# Reading side-chain swaps in a sulfurtransferase minibinder

The surface this binder covers is largely helical, with nonpolar side chains from the target's N-terminal region lying near a helix from its C-terminal end. The target is a thiosulfate:glutathione sulfurtransferase-like protein from Percomorphaceae, and the binder has 65 residues in two helices.

Target: MMLSSVLARNFCQVSAVLRRTTFESACRTITTSSPKYGDNEVTYLQLKTMLSKHDIQLFDVRNPDEYQAGHISDAVNIPLGKLEESLKLSPEHFEQKFKVKAPGKDDDNIVFQCKSGNRSLKALGIAYQLGFSRARHYKGGYTEWVEKKGK

Starting binder: MSPRERRKRMLLRILKPVLEASDRVDEMMRRNRAAGGDPAMRAMLDMMEREHNAMITMINRLLRQ

Folding the sequences together gives this model.
């Protein structure tokens, strides 16, 4: 197992980019000009409430075989690897492909979810890149949903 | 184009290689967890995952603005 040095190098590469003066200047500018946002996560109880009110656009970013094996009710499957291209679709094409209305960039009820929070954290980054600045993720994921016997 | 939009384009150009490196880290951690290993290897992977997720959380806060 020769993975330690490769993992460390990639880890260092990410850290080094974060420390670049240009990146720090851009971060400082954005941070000083922006108000503090609220939590970018939803809890299990918040998710249940949003589902019961039908006030949610829930996207399951797991692979299709995971989704087929069991998923949260009303979740639409958009695998993480297809998420960017899917969110770039016109509203008409998005609706044709996924059979739900495309999310609006100002919507506050967009929630990404995966198995245990790692993939949905990456999904948030993609959504923010594309301007969905109010999107959140369910950090506990399908693992927590099943554990708490979600309905 | 507004100054806010120009800043966001610059930020995204800076972040692209970071996000690509992050994807490679994710893939390597996934492969190494699937291979199994001793407890020391699993603990190191857990620590690296926590640090990686903290970095992505910080990046997401920047991208959200």
């Amino acid at each position: 197992m020769m993975l330690s040095s490769v993992l460390a190098r990639n880890f260092c590469q990410v850290s080094a980019v974060l420390r670049r003066t240009t990146f720090e200047s851009a971060c400082r500018t954005i941070t000083t000009s922006s108000p503090k946002y609220g939590d970018n996560e939803v809890t299990y109880l918040q998710l249940k409430t949003m589902l019961s009110k039908h006030d949610i656009q829930l996207f399951d970013v797991r692979n299709p075989d995971e989704y087929q094996a069991g998923h949260i009710s009303d979740a639409v499957n958009i695998p993480l690897g297809k998420l960017e291209e899917s969110l770039k679709l016109s509203p008409e094409h998005f609706e044709q492909k996924f059979k739900v209305k495309a999310p609006g960039k100002d919507d506050d009820n967009i929630v990404f979810q995966c198995k245990s929070g790692n993939r949905s954290l990456k999904a948030l980054g993609i959504a923010y890149q594309l301007g969905f600045s109010r999107a959140r993720h369910y950090k506990g994921g399908y693992t927590e949903w099943v554990e708490k016997k979600g309905k | 184009m507004s100054p806010r939009e120009r800043r966001k384009r610059m930020l995204l150009r800076i972040l692209k290689p970071v996000l690509e490196a992050s994807d490679r880290v994710d893939e390597m951690m996934r492969r190494n967890r699937a291979a199994g290993g001793d407890p020391a290897m699993r603990a190191m992977l857990d620590m690296m995952e926590r640090e990686h997720n903290a970095m992505i959380t910080m990046i997401n806060r920047l991208l959200r603005q």

Nothing here comes from an assay: every structure and outcome is computed. Each mutant is compared with the reference, meaning the best design so far. Residues belong to the binder unless marked as the target's.

## I14M, E51Q, I56N

Problem: Should I14M with E51Q and I56N be considered a predicted gain of binding?

Solution: No, it is predicted to lose binding. In the reference, Ile14 (first helix) rests on target Thr22. In the second helix, Glu51 grazes target Phe11, and Ile56 lies against target Leu121 and Lys122. The mutant cannot be placed reliably, and no single swap can be blamed.

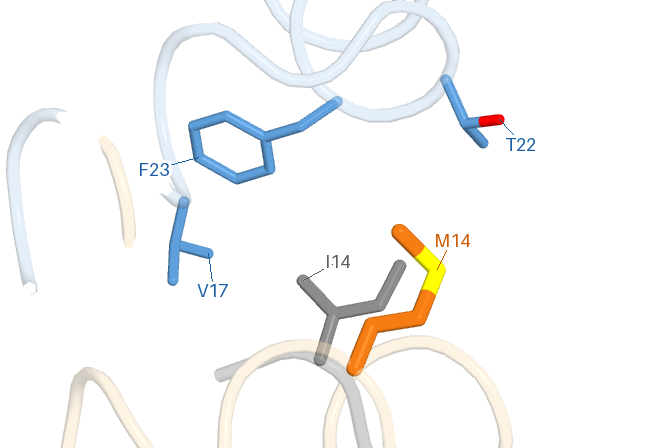
I14M near target Val17, Thr22 and Phe23, with the old side chain gray, the new one orange and target residues blue. In every panel, a dashed line is a polar contact in that particular model; the text follows the consensus of the predictions, so the two can differ.

## K8R, I14V, S22A

Problem: Would the K8R, I14V, S22A mutant be expected to bind better or worse than the reference?

Solution: Far worse, by prediction. Lys8 hydrogen-bonds to the backbone of target Tyr128, and Ser22 to target Lys122. Alanine lacks that hydroxyl and valine shortens position 14, but with no trustworthy pose these remain possible causes.

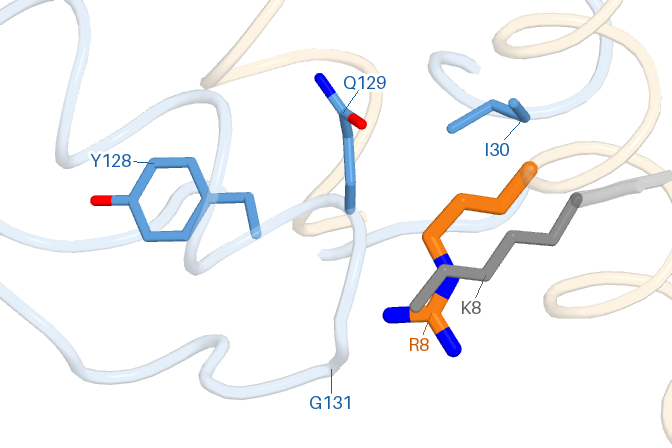
K8R, overlaid on the earlier pose, near target Tyr128 and Gln129.

## A21M

Problem: Is A21M tolerated without loss of predicted affinity?

Solution: No, predicted affinity is lost. Ala21, in the first helix, just reaches target Val14. Methionine may be too long here, though the mutant's placement is too uncertain to show a clash.

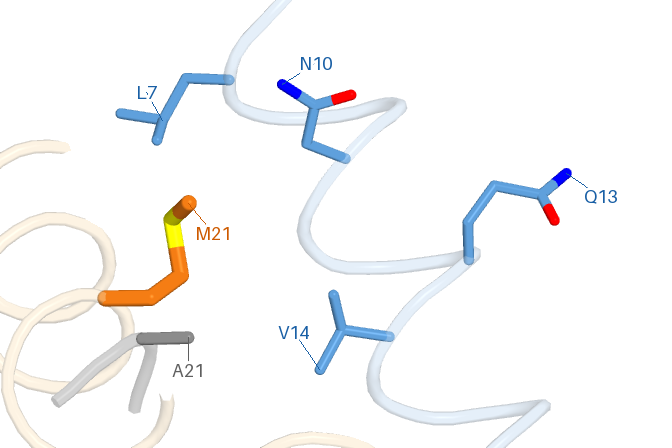
A21M near target Asn10, Gln13 and Val14.

## R7V, M55Y, R64K

Problem: Determine whether predicted binding rises after R7V, M55Y and R64K.

Solution: No, it falls steeply. Arg7 brushes target Ser33, Met55 meets target Leu18, and Arg64, near the binder's end, leans on target Tyr128 and Ser133. No dependable pose survives, and the swaps' effects cannot be separated.

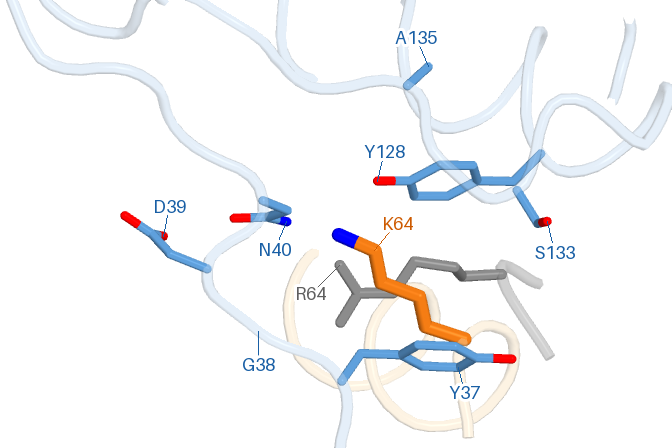
R64K, overlaid on the earlier pose, near target Tyr128 and Ser133.

## I14L

Problem: What would you expect I14L to do to binding strength, if anything?

Solution: Probably nothing. Isoleucine's contact with target Thr22 gives way to a light touch on target Phe23. Leucine keeps the size and nonpolar character, which apparently suffices. The starting design remains the reference.

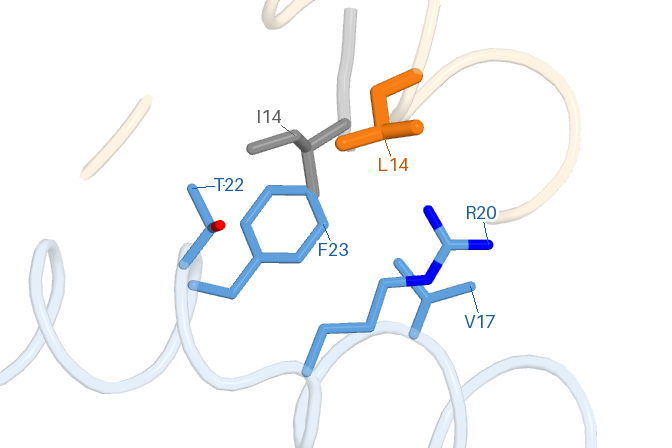
I14L near target Thr22 and Phe23.

## L19Q

Problem: Should L19Q count as a predicted gain of binding?

Solution: No, a large loss is predicted. Leu19, in the first helix, only skims target Gln129, yet glutamine leaves the complex without a convincing pose. So light a contact does not explain the loss; leucine may also support the binder's own fold.

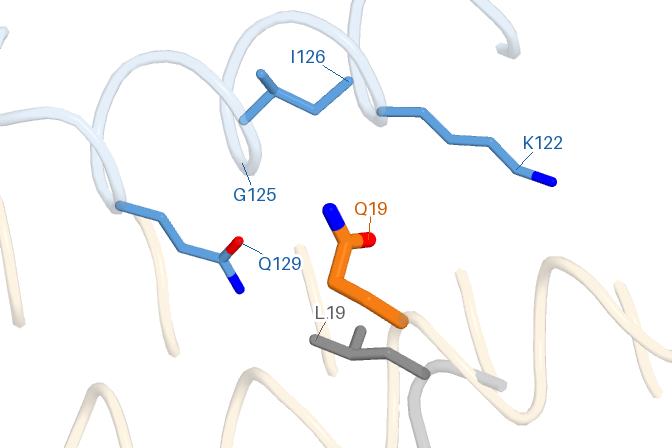
L19Q near target Gly125, Ile126 and Gln129.

## N60Y

Problem: Would N60Y be predicted to bind better or worse than the reference?

Solution: Better. Asn60, in the second helix, hydrogen-bonds to the backbone of target Leu121 and touches target Leu124 and Tyr128. Tyrosine keeps these, adds a backbone hydrogen bond to target Gly125, and spreads over target Asn40, Leu121 and Gly125. Glycine has no side chain, so it plausibly leaves room for the ring.

The pose shifts, bringing Leu12 onto target Tyr128 and breaking Lys8's hydrogen bond. This mutant becomes the reference.

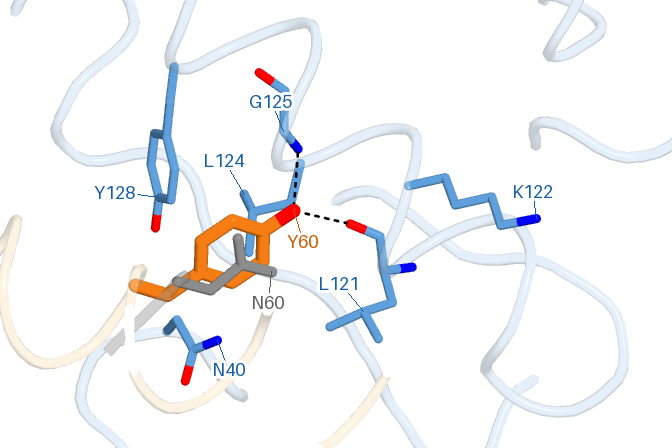
N60Y among target Asn40, Leu121, Leu124, Gly125 and Tyr128.

## T57R

Problem: Is T57R tolerated without loss of predicted affinity?

Solution: Yes, with predicted affinity about unchanged. Thr57 hardly reaches target Leu121. Arginine lies against it in a shifted pose, but brings positive charge near target Lys139, so packing and repulsion may cancel. The swap is not kept.

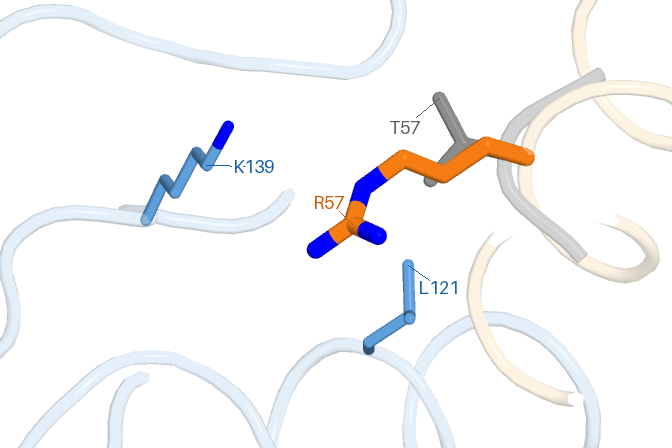
T57R near target Leu121 and Lys139.

## L19S

Problem: Determine whether predicted binding rises after L19S.

Solution: No, it drops sharply. Leu19 now sits on target Gly125, and serine yields no reliable pose. A small polar residue fares as badly as glutamine, suggesting a need for nonpolar bulk.

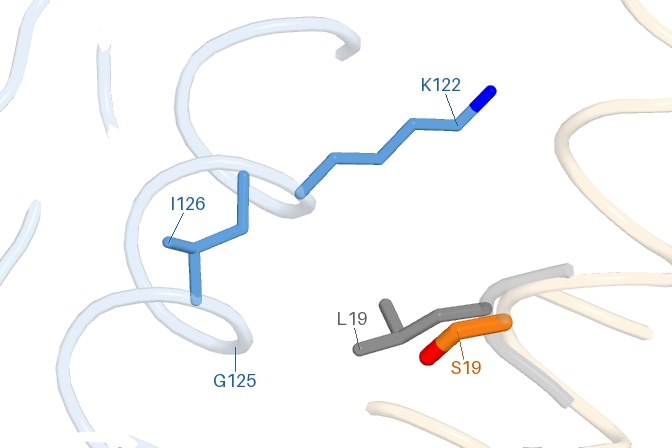
L19S, overlaid on the earlier pose, near target Lys122, Gly125 and Ile126.

## L11K, L15I, A21L

Problem: What would you expect L11K, L15I and A21L together to do to binding?

Solution: Probably weaken it. Leu11 rests on target Phe23, whereas lysine finds no lasting partner. Ile15 settles on target Tyr128 and Gln129, and Leu21 on target Val14, but the pose moves and Leu12 loses target Tyr128. The new contacts seem not to repay the losses.

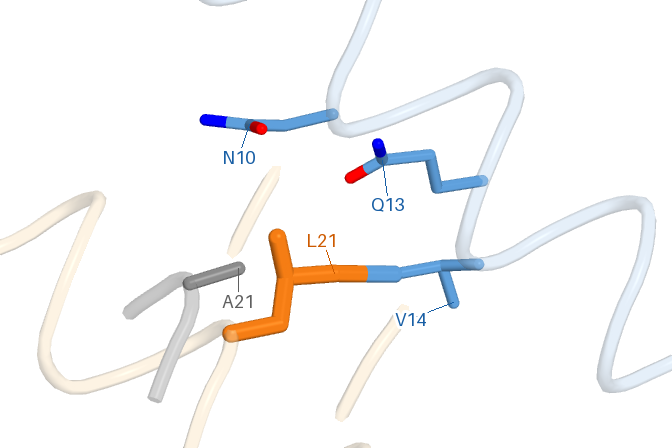
A21L near target Asn10, Gln13 and Val14, with the old binder overlaid on the new pose.

## L12I, M55F, I56F

Problem: Should L12I with M55F and I56F be considered a predicted gain of binding?

Solution: No, the predicted loss is large. Leu12 covers target Tyr128 and Gln129; Met55, target Phe11, Val14 and Leu18; and Ile56, target Leu121. Adjacent rigid rings might crowd this face, but the mutant has no credible pose and no swap is isolated.

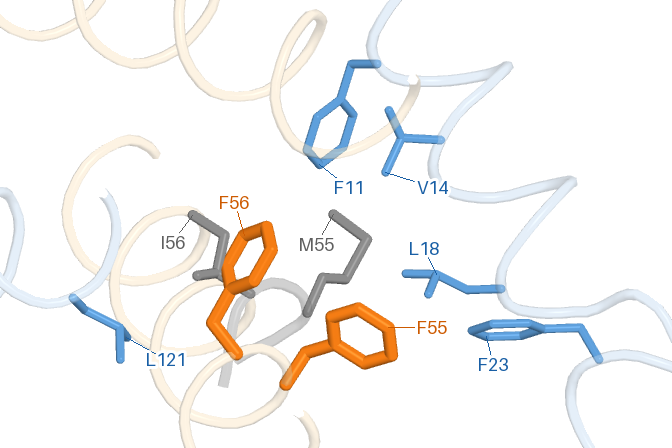
M55F and I56F near target Phe11, Leu18, Phe23 and Leu121.

## D23N, T57R, R61P

Problem: Would the D23N, T57R, R61P mutant be expected to bind better or worse than the reference?

Solution: Better, by prediction. Asp23's salt bridge to target Lys122 becomes a faint contact, and Arg57 grazes target Tyr37. Position 61 leaves target Ile30, its proline nestling against target loop residues Pro35 and Lys36. The pose shifts, setting Arg7 and Met10 on target Ile30.

Proline disrupts helices and may reshape the binder's end to suit that loop. T57R alone was neutral, so the gain probably needs at least one other swap. All three carry forward.

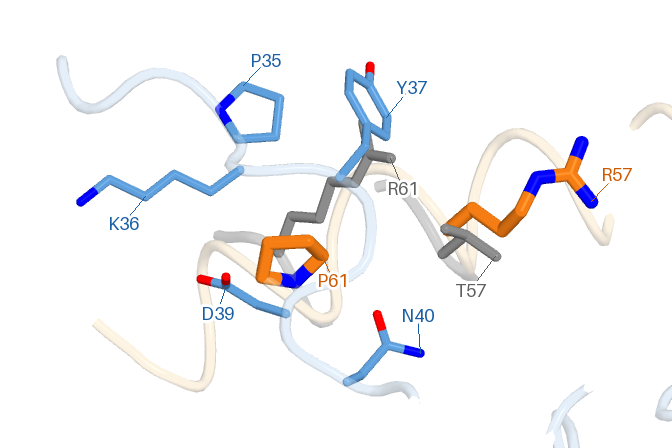
R61P and T57R near target Pro35, Lys36 and Tyr37, with the old binder overlaid on the new pose.

## I56M

Problem: Is I56M tolerated without loss of predicted affinity?

Solution: Yes, and predicted affinity even improves. Both side chains contact target Leu121, but unbranched methionine may let its neighbours settle: Arg57 now reaches target Leu121, and Asn23 hydrogen-bonds to target Lys122. This is the new reference.

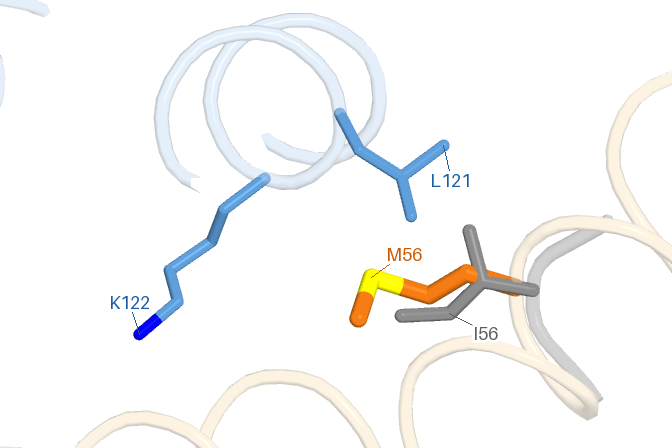
I56M near target Leu121 and Lys122.

## M55Q

Problem: Determine whether predicted binding rises after M55Q.

Solution: No, it falls a long way. Met55 now lies among target Leu18, Arg19, Arg20 and Phe23. Glutamine retains only a trace of contact with target Leu18, and Ala54 loses target Arg20. The lengths are similar, so the polar amide probably suits this spot poorly.

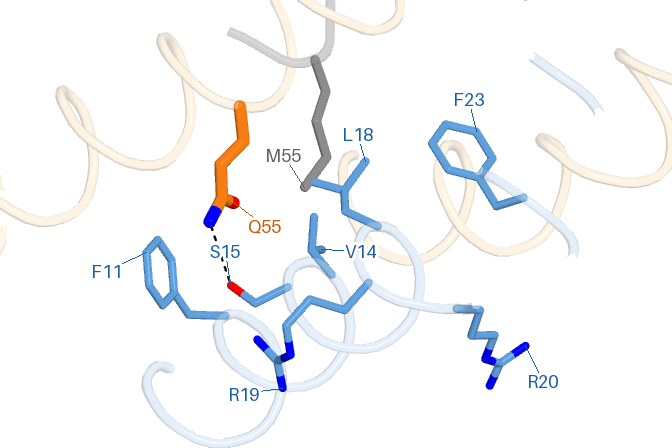
M55Q near target Leu18, Arg19, Arg20 and Phe23.

## E51Q

Problem: What would you expect E51Q alone to do to binding?

Solution: Probably nothing. Glu51 forms a salt bridge with target Arg20, while glutamine makes no persistent contact. The bridge seems dispensable, perhaps because water competes for both charges. Glu51 stays.

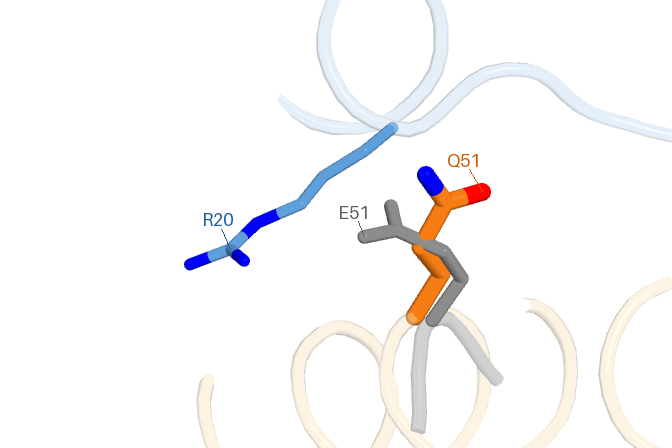
E51Q near target Arg20.

## E49L

Problem: Should E49L count as a predicted gain of binding?

Solution: No, it is predicted to be neutral. Glu49 now scarcely meets target Asn118, and leucine finds nothing steady to rest on. Nonpolar surface presumably earns little without a partner, and the reference stands.

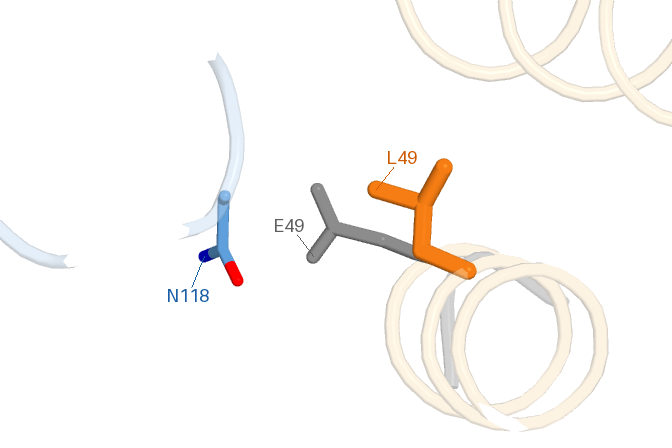
E49L near target Asn118.

## K16Q, M41T, Y60M

Problem: Would the K16Q, M41T, Y60M mutant be predicted to bind better or worse than the reference?

Solution: Far worse. Positions 16 and 41 have marginal contact at most, before and after. Met60 still covers target Leu121, Leu124, Gly125 and Tyr128, but loses target Asn40 and the backbone hydrogen bonds. That makes Y60M the likeliest cause, though it is not isolated.

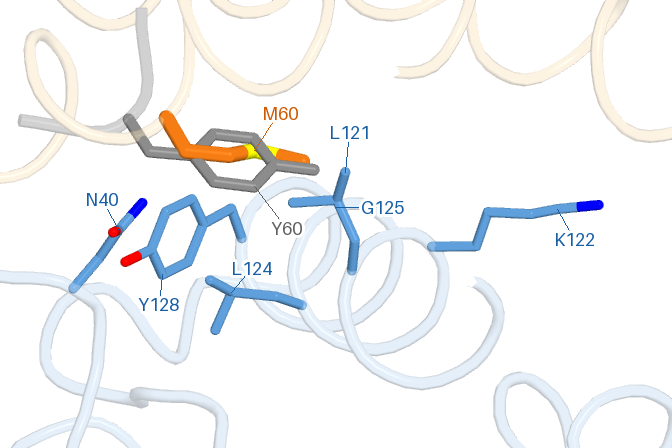
Y60M among target Asn40, Leu121, Gly125 and Tyr128.

## L19F, M47I, E51V

Problem: Are L19F, M47I and E51V tolerated together without loss of predicted affinity?

Solution: No, much predicted affinity is lost, along with any clear pose. Leu19 lies on target Gly125 and Gln129, Met47 has no stable contact, and Glu51's bridge has already looked dispensable. Phenylalanine may overfill position 19, or the β-branched isoleucine and valine may weaken the second helix.

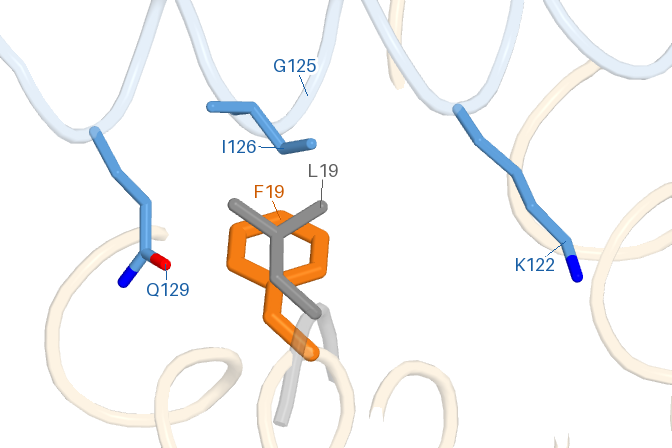
L19F near target Gly125, Ile126 and Gln129.

## Y60N

Problem: Determine whether predicted binding rises after Y60N.

Solution: No, it falls heavily. Restoring asparagine removes the ring that spans target Asn40, Leu121, Leu124, Gly125 and Tyr128, and the binder can no longer be placed with assurance. This lone swap suggests that the present pose depends on tyrosine.

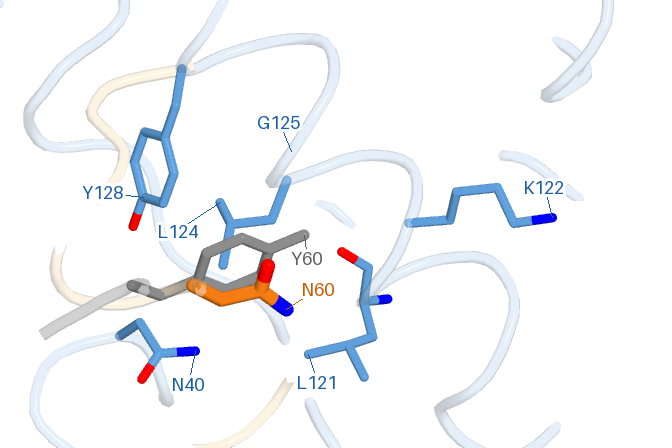
Y60N, overlaid on the earlier pose, near target Leu121, Gly125 and Tyr128.

## What this target wants

The best design carries D23N, I56M, T57R, N60Y and R61P, and is predicted to bind far better than the start.

Final binder: MSPRERRKRMLLRILKPVLEASNRVDEMMRRNRAAGGDPAMRAMLDMMEREHNAMMRMIYPLLRQ

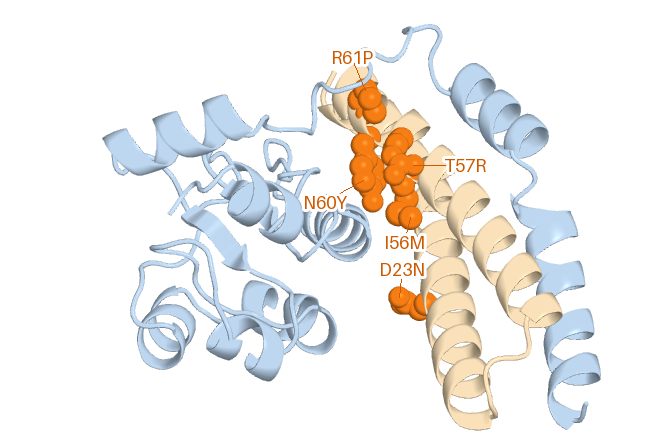
The final complex, with the target pale blue, the binder pale orange and changed side chains as orange spheres.

The predictions favor three anchors: tyrosine at 60, lying across the target helix from Leu121 to Tyr128; leucine at 19, against target Gly125; and methionine at 55, by target Leu18 and Phe23. They also prefer methionine to isoleucine at 56, beside target Leu121. Pro61 fits the target loop at Pro35, although it is supported only together with Asn23 and Arg57.

Around these, the model places nonpolar residues at 11 and 14 against target Cys27 and Ile30, and polar ones at 22, 23 and 26 against target Lys122. Positions 49 and 51 appear more forgiving.

The predictions disfavor polar swaps at 19 and 55, asparagine at 60 and, in the starting pose, methionine at 21. Aromatic rings at 19, 55 and 56 deserve caution too, though they lose only in mutants carrying other swaps.